Student: The target is an SCP2 domain-containing protein from Myxococcia: MTDIFRYWTPEFAEYYVAALNDDAGFQKAARKFEDVITLVCLDTPDGKDVCQTLHIDRGRVRQDLEVEDAPGAMRARPFDKKVTMARTTTPYAIWCRLDRGQMNVAQALVSPDYKVEGPKLKIARSLGVLNALSAVASKLPKSY

The starting nanobody, numbered sequentially along its chain, is: EVQLVESGGGLVQAGGSLRLSCVASGITVSDAVIAWYRQPPGNERDWVATIFEGKIDYADSVKGRFTVSRDNAKNTLYLQMNSLEPEDTATYYCWDFVNEIWGQGTLVTVSS

Structure prediction before any mutation:
């Protein structure tokens, strides 16, 4: 049996990035995309705040991952456009709703439950890449 | 300053139709990312539809019955609601994603 990692653990984050780099659908969706996307998960089941920054270069992905005990200092960190194009922050439970298909990315993007920071029109135009990111995550085996 | 004003709500019989309006000021609706939401009595807000750059996404519960359109000359979005059911009873809101502005809402009541 393949090991099952919990959603929003460092182990799952590594698995996810590897899956993105191997996924033909994501490669196609991101073929013209060169930017940085930051995803922040608050209050994981093991008491952490997790900040995953994805550096995407036309389908190739690498990450920087930060993990702090919740509530982490990252909650007070100002948005910095020099570091990332977009930062999306919500609690673990809300990320799980998206991952389980209880909402879709277009709905999540405009949801008040998600704190979205960055150039909003550019982020909205990136919906295809955001959909592809979510699609890869959702099909990976994981626990919650 | 950005404002969204919804109107067109009212009482309608099940099976009937109603058209809601969302009039924008301070933004141009053709350039905006705007969502329709609804809040049934005693419940949380539910996403209904989003329009951006001519693409419209609908919640499964309304797809085929509700249609979003816009009139750029009036800077107005419309929500055409057909085949209304009592479960569609709610206060309906516009939400502007870019400015994070809600309208004040318009009440739709669907009676059996």
């Amino acid at each position: 049996m393949t090991d099952i990692f919990r959603y929003w653990t460092p182990e799952f984050a590594e698995y996810y990035v590897a899956a993105l780099n191997d996924d033909a659908g994501f490669q196609k969706a991101a073929r013209k995309f060169e930017d940085v996307i930051t995803l922040v998960c608050l209050d994981t089941p093991d008491g952490k705040d997790v900040c995953q920054t994805l550096h995407i270069d036309r389908g190739r992905v690498r990450q920087d991952l930060e993990v702090e005990d919740a509530p982490g200092a990252m909650r007070a960190r100002p948005f910095d456009k020099k570091v990332t194009m977009a930062r999306t922050t919500t609690p673990y439970a809300i990320w799980c709703r998206l991952d389980r298909g209880q909402m879709n990315v277009a709905q999540a993007l405009v949801s008040p439950d998600y704190k979205v920071e960055g150039p909003k029109l550019k982020i909205a135009r990136s919906l295809g890449v955001l959909n592809a990111l979510s699609a890869v995550a959702s099909k990976l085996p994981k626990s919650y | 300053e950005v404002q969204l004003v919804e109107s067109g709500g009212g009482l309608v019989q099940a099976g009937g139709s109603l058209r809601l309006s969302c009039v924008a000021s301070g933004i141009t609706v053709s350039d905006a990312v705007i969502a329709w939401y609804r809040q049934p009595p005693g419940n949380e807000r539910d996403w209904v539809a989003t329009i951006f750059e001519g693409k419209i996404d609908y919640a499964d519960s309304v797809k085929g019955r509700f249609t979003v359109s816009r009139d750029n000359a009036k800077n107005t979005l419309y929500l055409q609601m057909n085949s209304l059911e009592p479960e569609d009873t709610a206060t309906y809101y516009c939400w502007d994603f870019v400015n994070e502005i809600w309208g004040q809402g318009t009440l739709v009541t669907v009676s059996s």

Every structure here is a prediction, and each effect on binding is judged from how the modelled interface scores rather than from a measurement.

What comes of making Phe52Val, Phe97Trp and Val98Ile together in the binder?

Tutor: Computed binding goes up, and this design becomes the current lead. In CDR3, Trp97 keeps phenylalanine's contacts with the target's Leu109, Val110, Val116 and Lys120, including a backbone hydrogen bond to Lys120. It also adds a hydrogen bond to the Leu109 backbone, something an indole NH can offer and a phenyl ring cannot. Ile98 reaches target Lys120 as well as Leu121. In CDR2, Val52 stays against target Ala124 but trades Leu121 and Arg125 for Leu127, while the binder's Glu53 now rests against Arg125. This design alone cannot divide the credit among its edits.

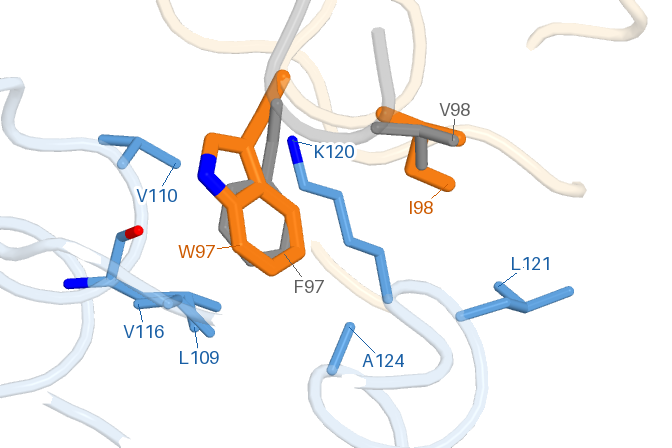
Phe97Trp and Val98Ile beside target Leu109, Val110, Lys120 and Leu121, with old side chains gray, new ones orange and target residues blue. Here and below, any dashes link polar atoms that lie close in one sampled model; the description keeps to bonds found in a majority of the models.

Student: Starting from there, what about Glu53Thr, Asp57Leu and Ile98Leu?

Tutor: That design is far inferior by the score. In the current lead, Glu53 forms a salt bridge with target Arg125, Asp57 touches target Ala106, and Ile98 lies against target Lys120 and Leu121. The edited nanobody cannot be placed reliably, so there are no new contacts to show which edit is responsible.

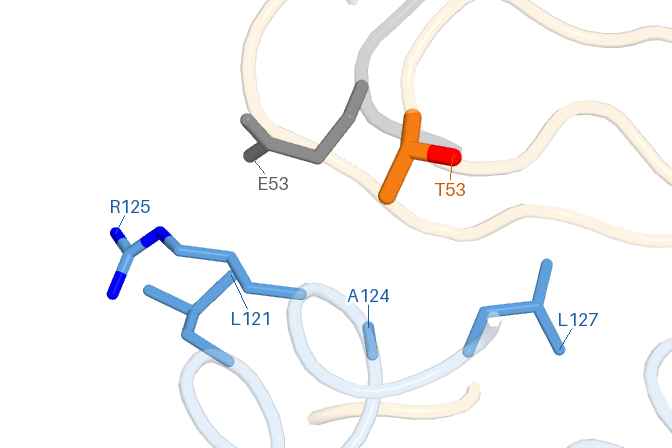
Glu53Thr near target Leu121, Ala124, Arg125 and Leu127.

Student: And Lys55Glu with Trp97Val?

Tutor: Computed binding drops sharply, and no trustworthy complex emerges. Lys55 in CDR2 only grazes target Asn131, whereas Trp97 has extensive contacts. A small valine could neither fill the same space nor donate the side-chain hydrogen bond, which makes it the likelier cause, though the charge reversal may contribute.

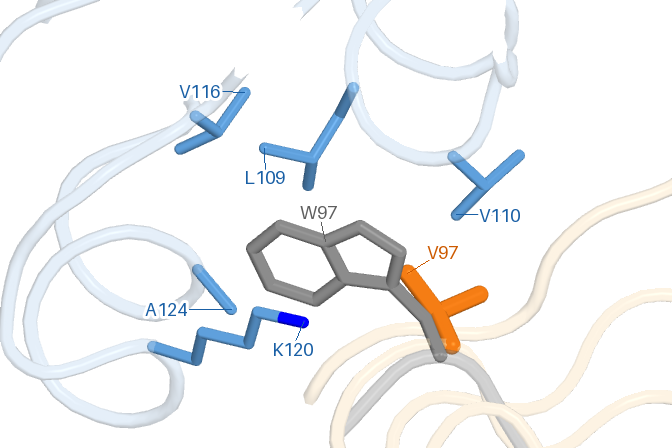
Trp97Val laid onto the earlier design's pose, among target Leu109, Val110, Val116 and Lys120.

Student: How does Glu53Tyr do alone?

Tutor: It is inferior to the current lead by the score. Tyrosine lies against target Ala124 and Arg125, and the binder's Trp97 picks up target Ile123, but the salt bridge to Arg125 disappears. Apparently the packing of this particular ring does not repay what glutamate provides.

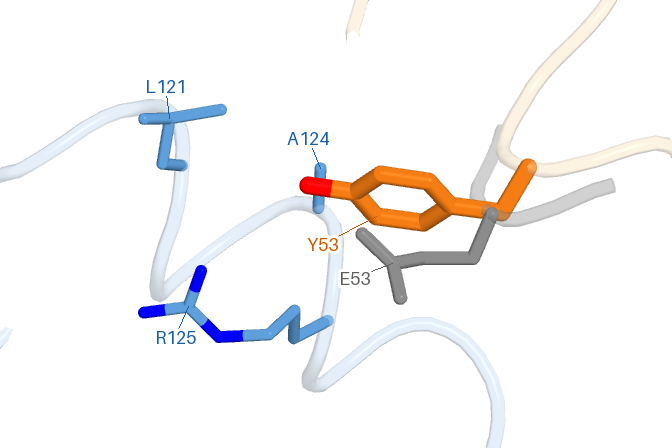
Glu53Tyr beside target Leu121, Ala124 and Arg125.

Student: What if Val52Phe restores the original residue there?

Tutor: Computed binding goes down. Phenylalanine still meets target Ala124, but touches Arg125 in place of Leu127. This isolates one of the earlier edits and shows that valine contributes, perhaps because a compact side chain fits better against Ala124 and Leu127.

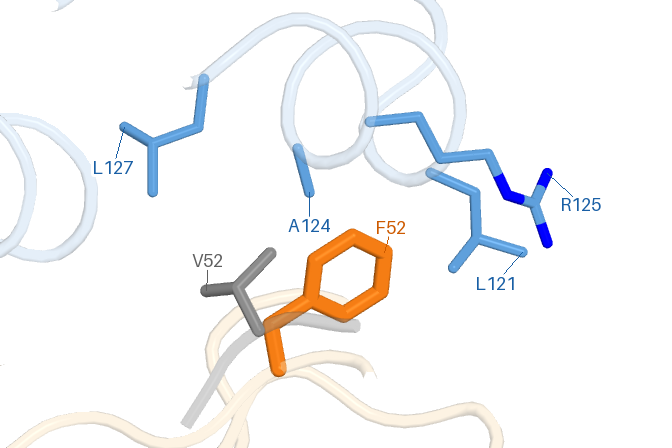
Val52Phe with target Leu121, Ala124, Arg125 and Leu127.

Student: What does Trp97Leu do?

Tutor: By the score it is much inferior, and its placement on the target is uncertain. Leucine is hydrophobic, but has neither tryptophan's broad, flat surface nor a side-chain donor for the backbone of target Leu109. Being greasy seems insufficient at this position.

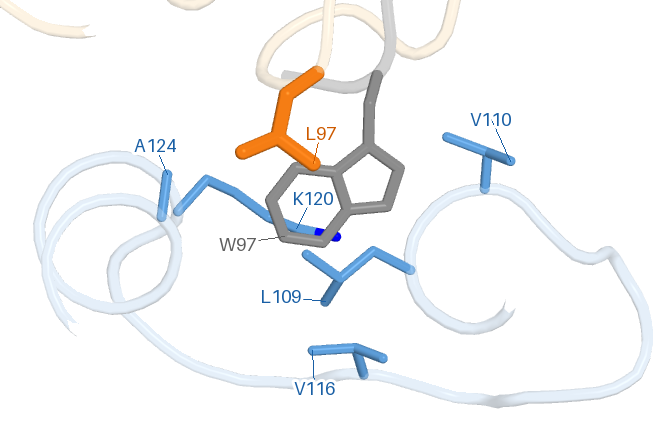
Trp97Leu among target Leu109, Val110, Val116 and Lys120.

Student: How about Asp57Asn together with Trp95Tyr?

Tutor: The pair is superior by the score, and both edits enter the current lead. Asn57 in CDR2 touches target Ala106 just as aspartate does, and Tyr95 in CDR3 only brushes target Val110, like the tryptophan it replaces. The contacts therefore do not explain the gain. Removing a charge beside a nonpolar residue might help, but that is conjecture.

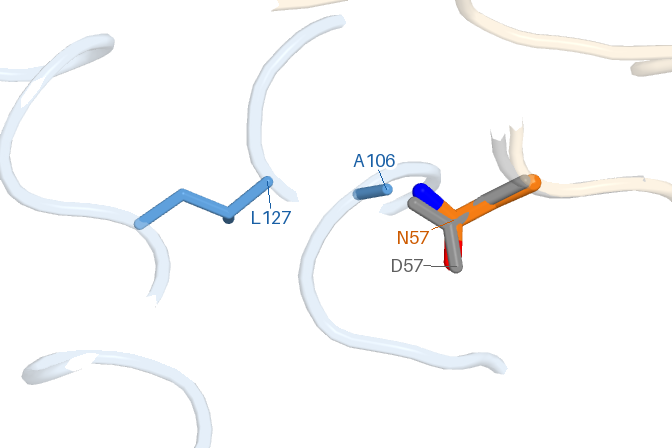
Asp57Asn near target Ala106 and Leu127.

Student: What follows from Val52Leu plus Asn57Asp?

Tutor: Computed binding falls. The partners are unchanged: target Ala124 and Leu127 for binder residue 52, and target Ala106 for residue 57. The cost could come from leucine's extra bulk, the restored negative charge, or both.

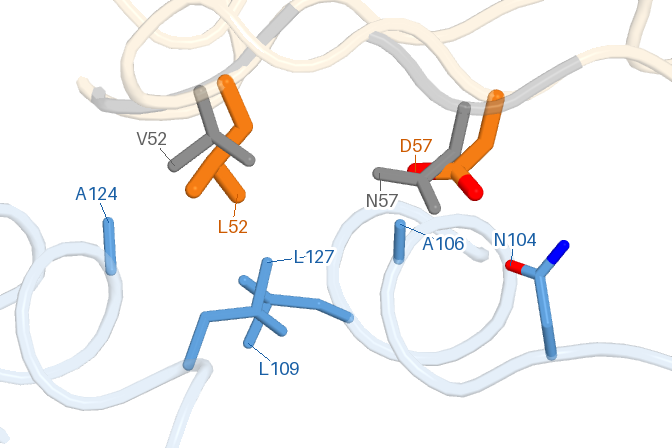
Val52Leu and Asn57Asp with target Ala106, Ala124 and Leu127.

Student: And Thr50Ile combined with Glu100Asp?

Tutor: This design scores as far inferior. In CDR2, Ile50 settles against target Ala106 and Val110, which threonine hardly reaches. In CDR3, however, Glu100's salt bridge to target Lys120 is lost, and Asp100 finds no lasting partner. Aspartate has the same charge but is one carbon shorter, so it plausibly falls short. Crowding by isoleucine cannot be excluded either.

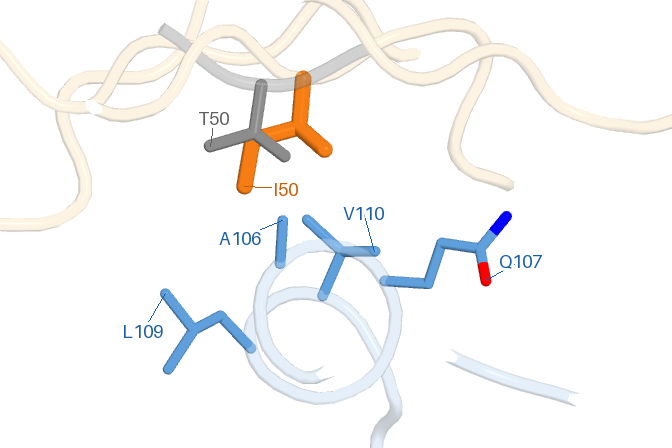
Thr50Ile beside target Ala106, Gln107, Leu109 and Val110.

Student: What happens with Tyr95Asp and Ile98Lys?

Tutor: Computed binding goes down steeply, with no dependable arrangement of the two proteins. In the current lead, Tyr95 sits near target Val110 and Ile98 contacts target Leu121. Both edits would bring charges to nonpolar surfaces, where shedding water is costly. That is a reasonable explanation, though their effects cannot be separated.

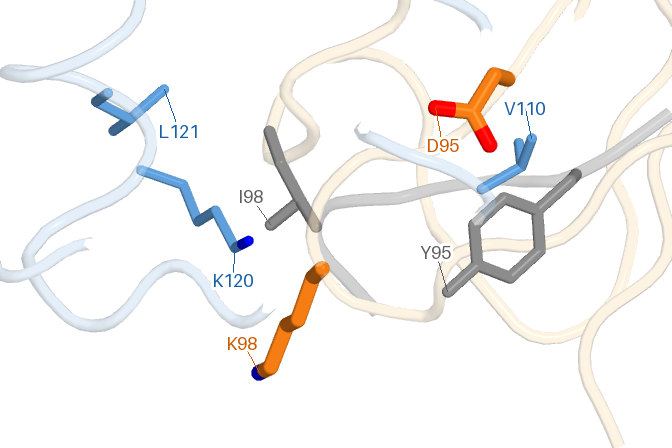
Ile98Lys and Tyr95Asp near target Val110, Lys120 and Leu121.

Student: What about Tyr95Trp by itself?

Tutor: The reversal is inferior by the score, so Tyr95 stays. Either ring makes only glancing contact with target Val110, leaving the preference unexplained. It does suggest that tyrosine contributes to the gain it shares with Asn57, whose own part remains unknown.

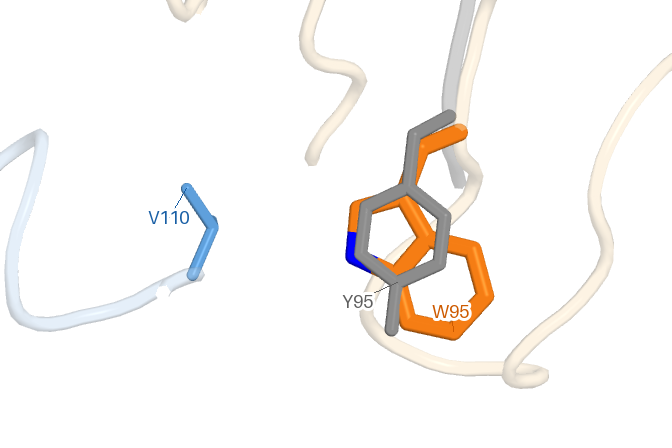
Tyr95Trp next to target Val110.

Student: How does Trp97Tyr fare?

Tutor: There is a large fall in computed binding, and the prediction settles on no reliable complex. Tyrosine is aromatic and can donate a hydrogen bond, but its ring is smaller and its donor sits elsewhere. It probably cannot reproduce tryptophan's combination of packing and bonding to the backbone of target Leu109.

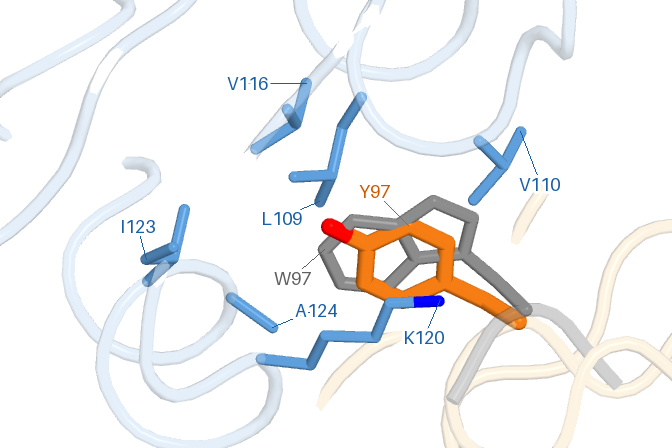
Trp97Tyr among target Leu109, Val110, Val116 and Lys120.

Student: And Glu53Leu?

Tutor: Computed binding rises, making this the current lead. Leucine gives up the salt bridge but still lies against target Arg125, and adds Leu121 and Ala124. So the charge pair is dispensable if the replacement fits. Tyrosine loses the same bridge without gaining Leu121, which suggests that leucine's shape better suits the nonpolar parts of this helical surface.

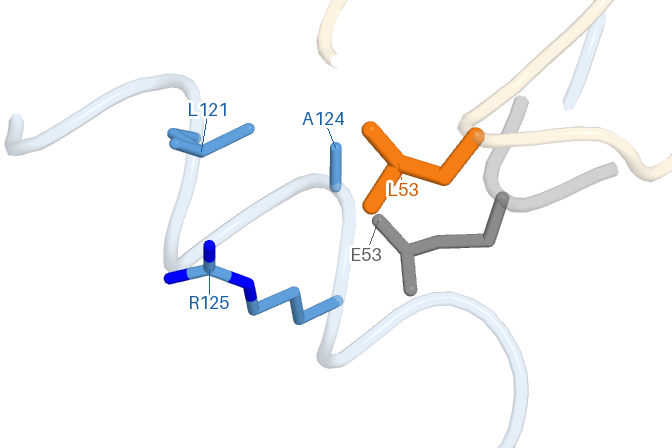
Glu53Leu beside target Leu121, Ala124 and Arg125.

Student: What does Thr50Val do on that background?

Tutor: It proves superior by the score and is carried into the current lead. Valine has nearly threonine's shape, with a methyl replacing the hydroxyl, and turns marginal contact with target Ala106 and Val110 into proper packing. Matching a nonpolar side chain to a nonpolar patch is the likely benefit. Isoleucine reaches the same residues, which casts more suspicion on Glu100Asp in the earlier pair without proving it responsible.

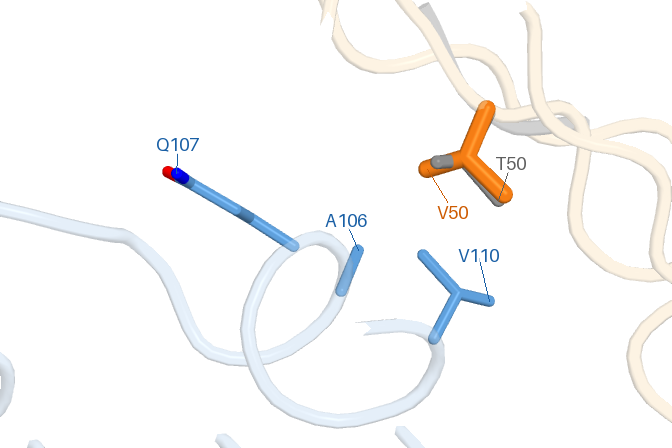
Thr50Val with target Ala106, Gln107 and Val110.

Student: With Leu53 and Val50 in the binder, what is the effect of Trp97Tyr?

Tutor: It is again far inferior by the score, but now there are contacts to inspect. Tyr97 retains packing with target Leu109, Val110 and Lys120, and the backbone hydrogen bond to Lys120. It loses the bond to Leu109 and the contact with Val116, while the binder's Ile98 parts from Lys120. This supports the idea that both the reach and the donor of the indole matter.

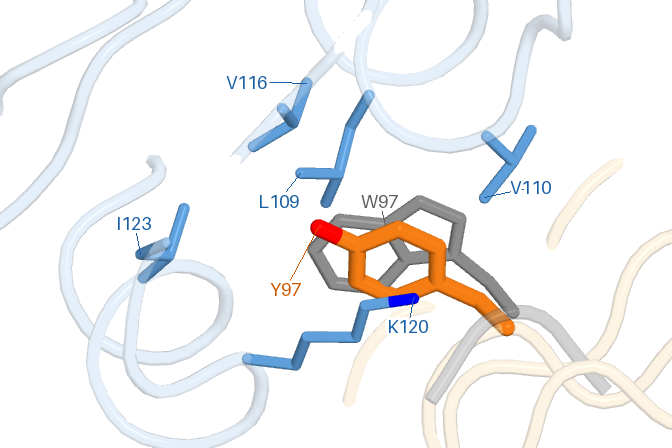
Trp97Tyr beside target Leu109, Val110, Val116, Lys120 and Ile123.

Student: What about Ala35Leu, Asn57Tyr and Ile98Glu together?

Tutor: Computed binding goes far down, and the nanobody has no convincing position on the target. In the current lead, Ala35 in CDR1 meets target Val110, Asn57 meets target Ala106, and Ile98 meets target Lys120 and Leu121. Larger residues may crowd the first two sites, and glutamate may suit Leu121 poorly despite the nearby lysine. No single edit can be blamed.

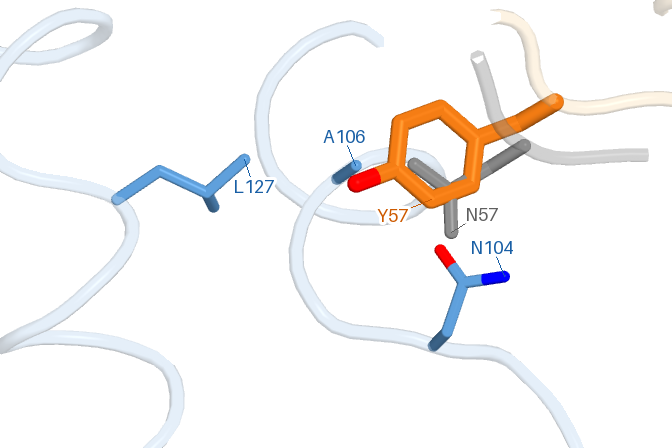
Asn57Tyr near target Asn104, Ala106 and Leu127.

Student: And Asp31Ser with Val52Phe?

Tutor: By the score, that design is inferior by a wide margin. Asp31 in CDR1 only skims target Leu121, and serine has no consistent contact. Phe52 keeps target Ala124 and Leu127 and adds Ala106 and Leu109. Meanwhile, the binder's Ala35, Leu53 and Asn57 lose target Val110, Leu121 and Ala106, respectively. The large ring may gain its contacts by pushing its neighbours away, although Asp31Ser could share the blame.

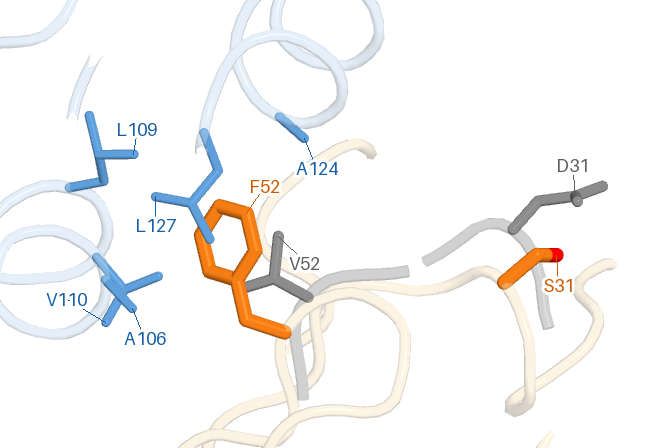
Val52Phe and Asp31Ser with target Ala106, Leu109, Ala124 and Leu127.

Student: Which design is best overall?

Tutor: The current lead, which is far superior to the start by the score and has a confidently predicted interface. It carries Thr50Val, Phe52Val, Glu53Leu, Asp57Asn, Trp95Tyr, Phe97Trp and Val98Ile.

Its sequence is: EVQLVESGGGLVQAGGSLRLSCVASGITVSDAVIAWYRQPPGNERDWVAVIVLGKINYADSVKGRFTVSRDNAKNTLYLQMNSLEPEDTATYYCYDWINEIWGQGTLVTVSS

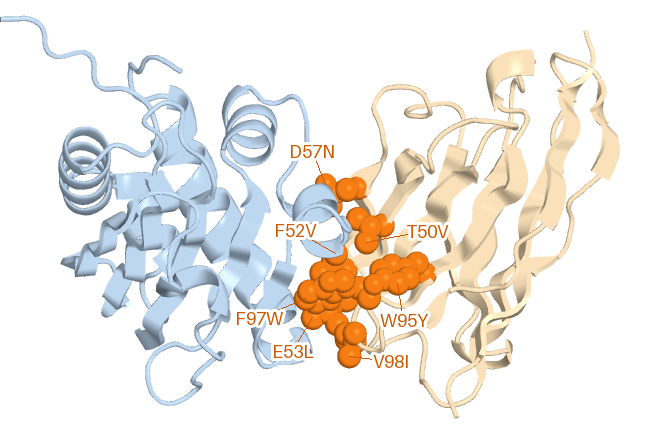
The whole final complex, with the target pale blue, the binder pale orange and side chains that differ from the start as orange spheres.

Student: So what does this target want from a binder?

Tutor: The predictions favor closely fitted nonpolar side chains over the target's two helical stretches, supported by a few polar bonds. Central is the binder's Trp97, which contacts target Leu109, Val110, Val116 and Lys120 and hydrogen-bonds to the target backbone. Around it they favor modest aliphatic residues: Val50 against target Ala106 and Val110, Val52 against Ala124 and Leu127, and Leu53 against Leu121, Ala124 and Arg125. Tyrosine is preferred to tryptophan at binder position 95, for unclear reasons.

The binder's Ile98, Asn57 and Glu100, the last paired with target Lys120, belong to the favored design, though none is tested alone. The same holds for Ala35 against target Val110 and for the framework residues Tyr37, bonded to the Val110 backbone, and Trp47, against target Gln107.

The predictions argue against leucine or tyrosine at binder position 97, phenylalanine at 52 and tyrosine at 53. With less certainty, since those edits come in groups, they also discourage charges at 95 and 98, added bulk at 35 and 57, and a shorter acid at 100.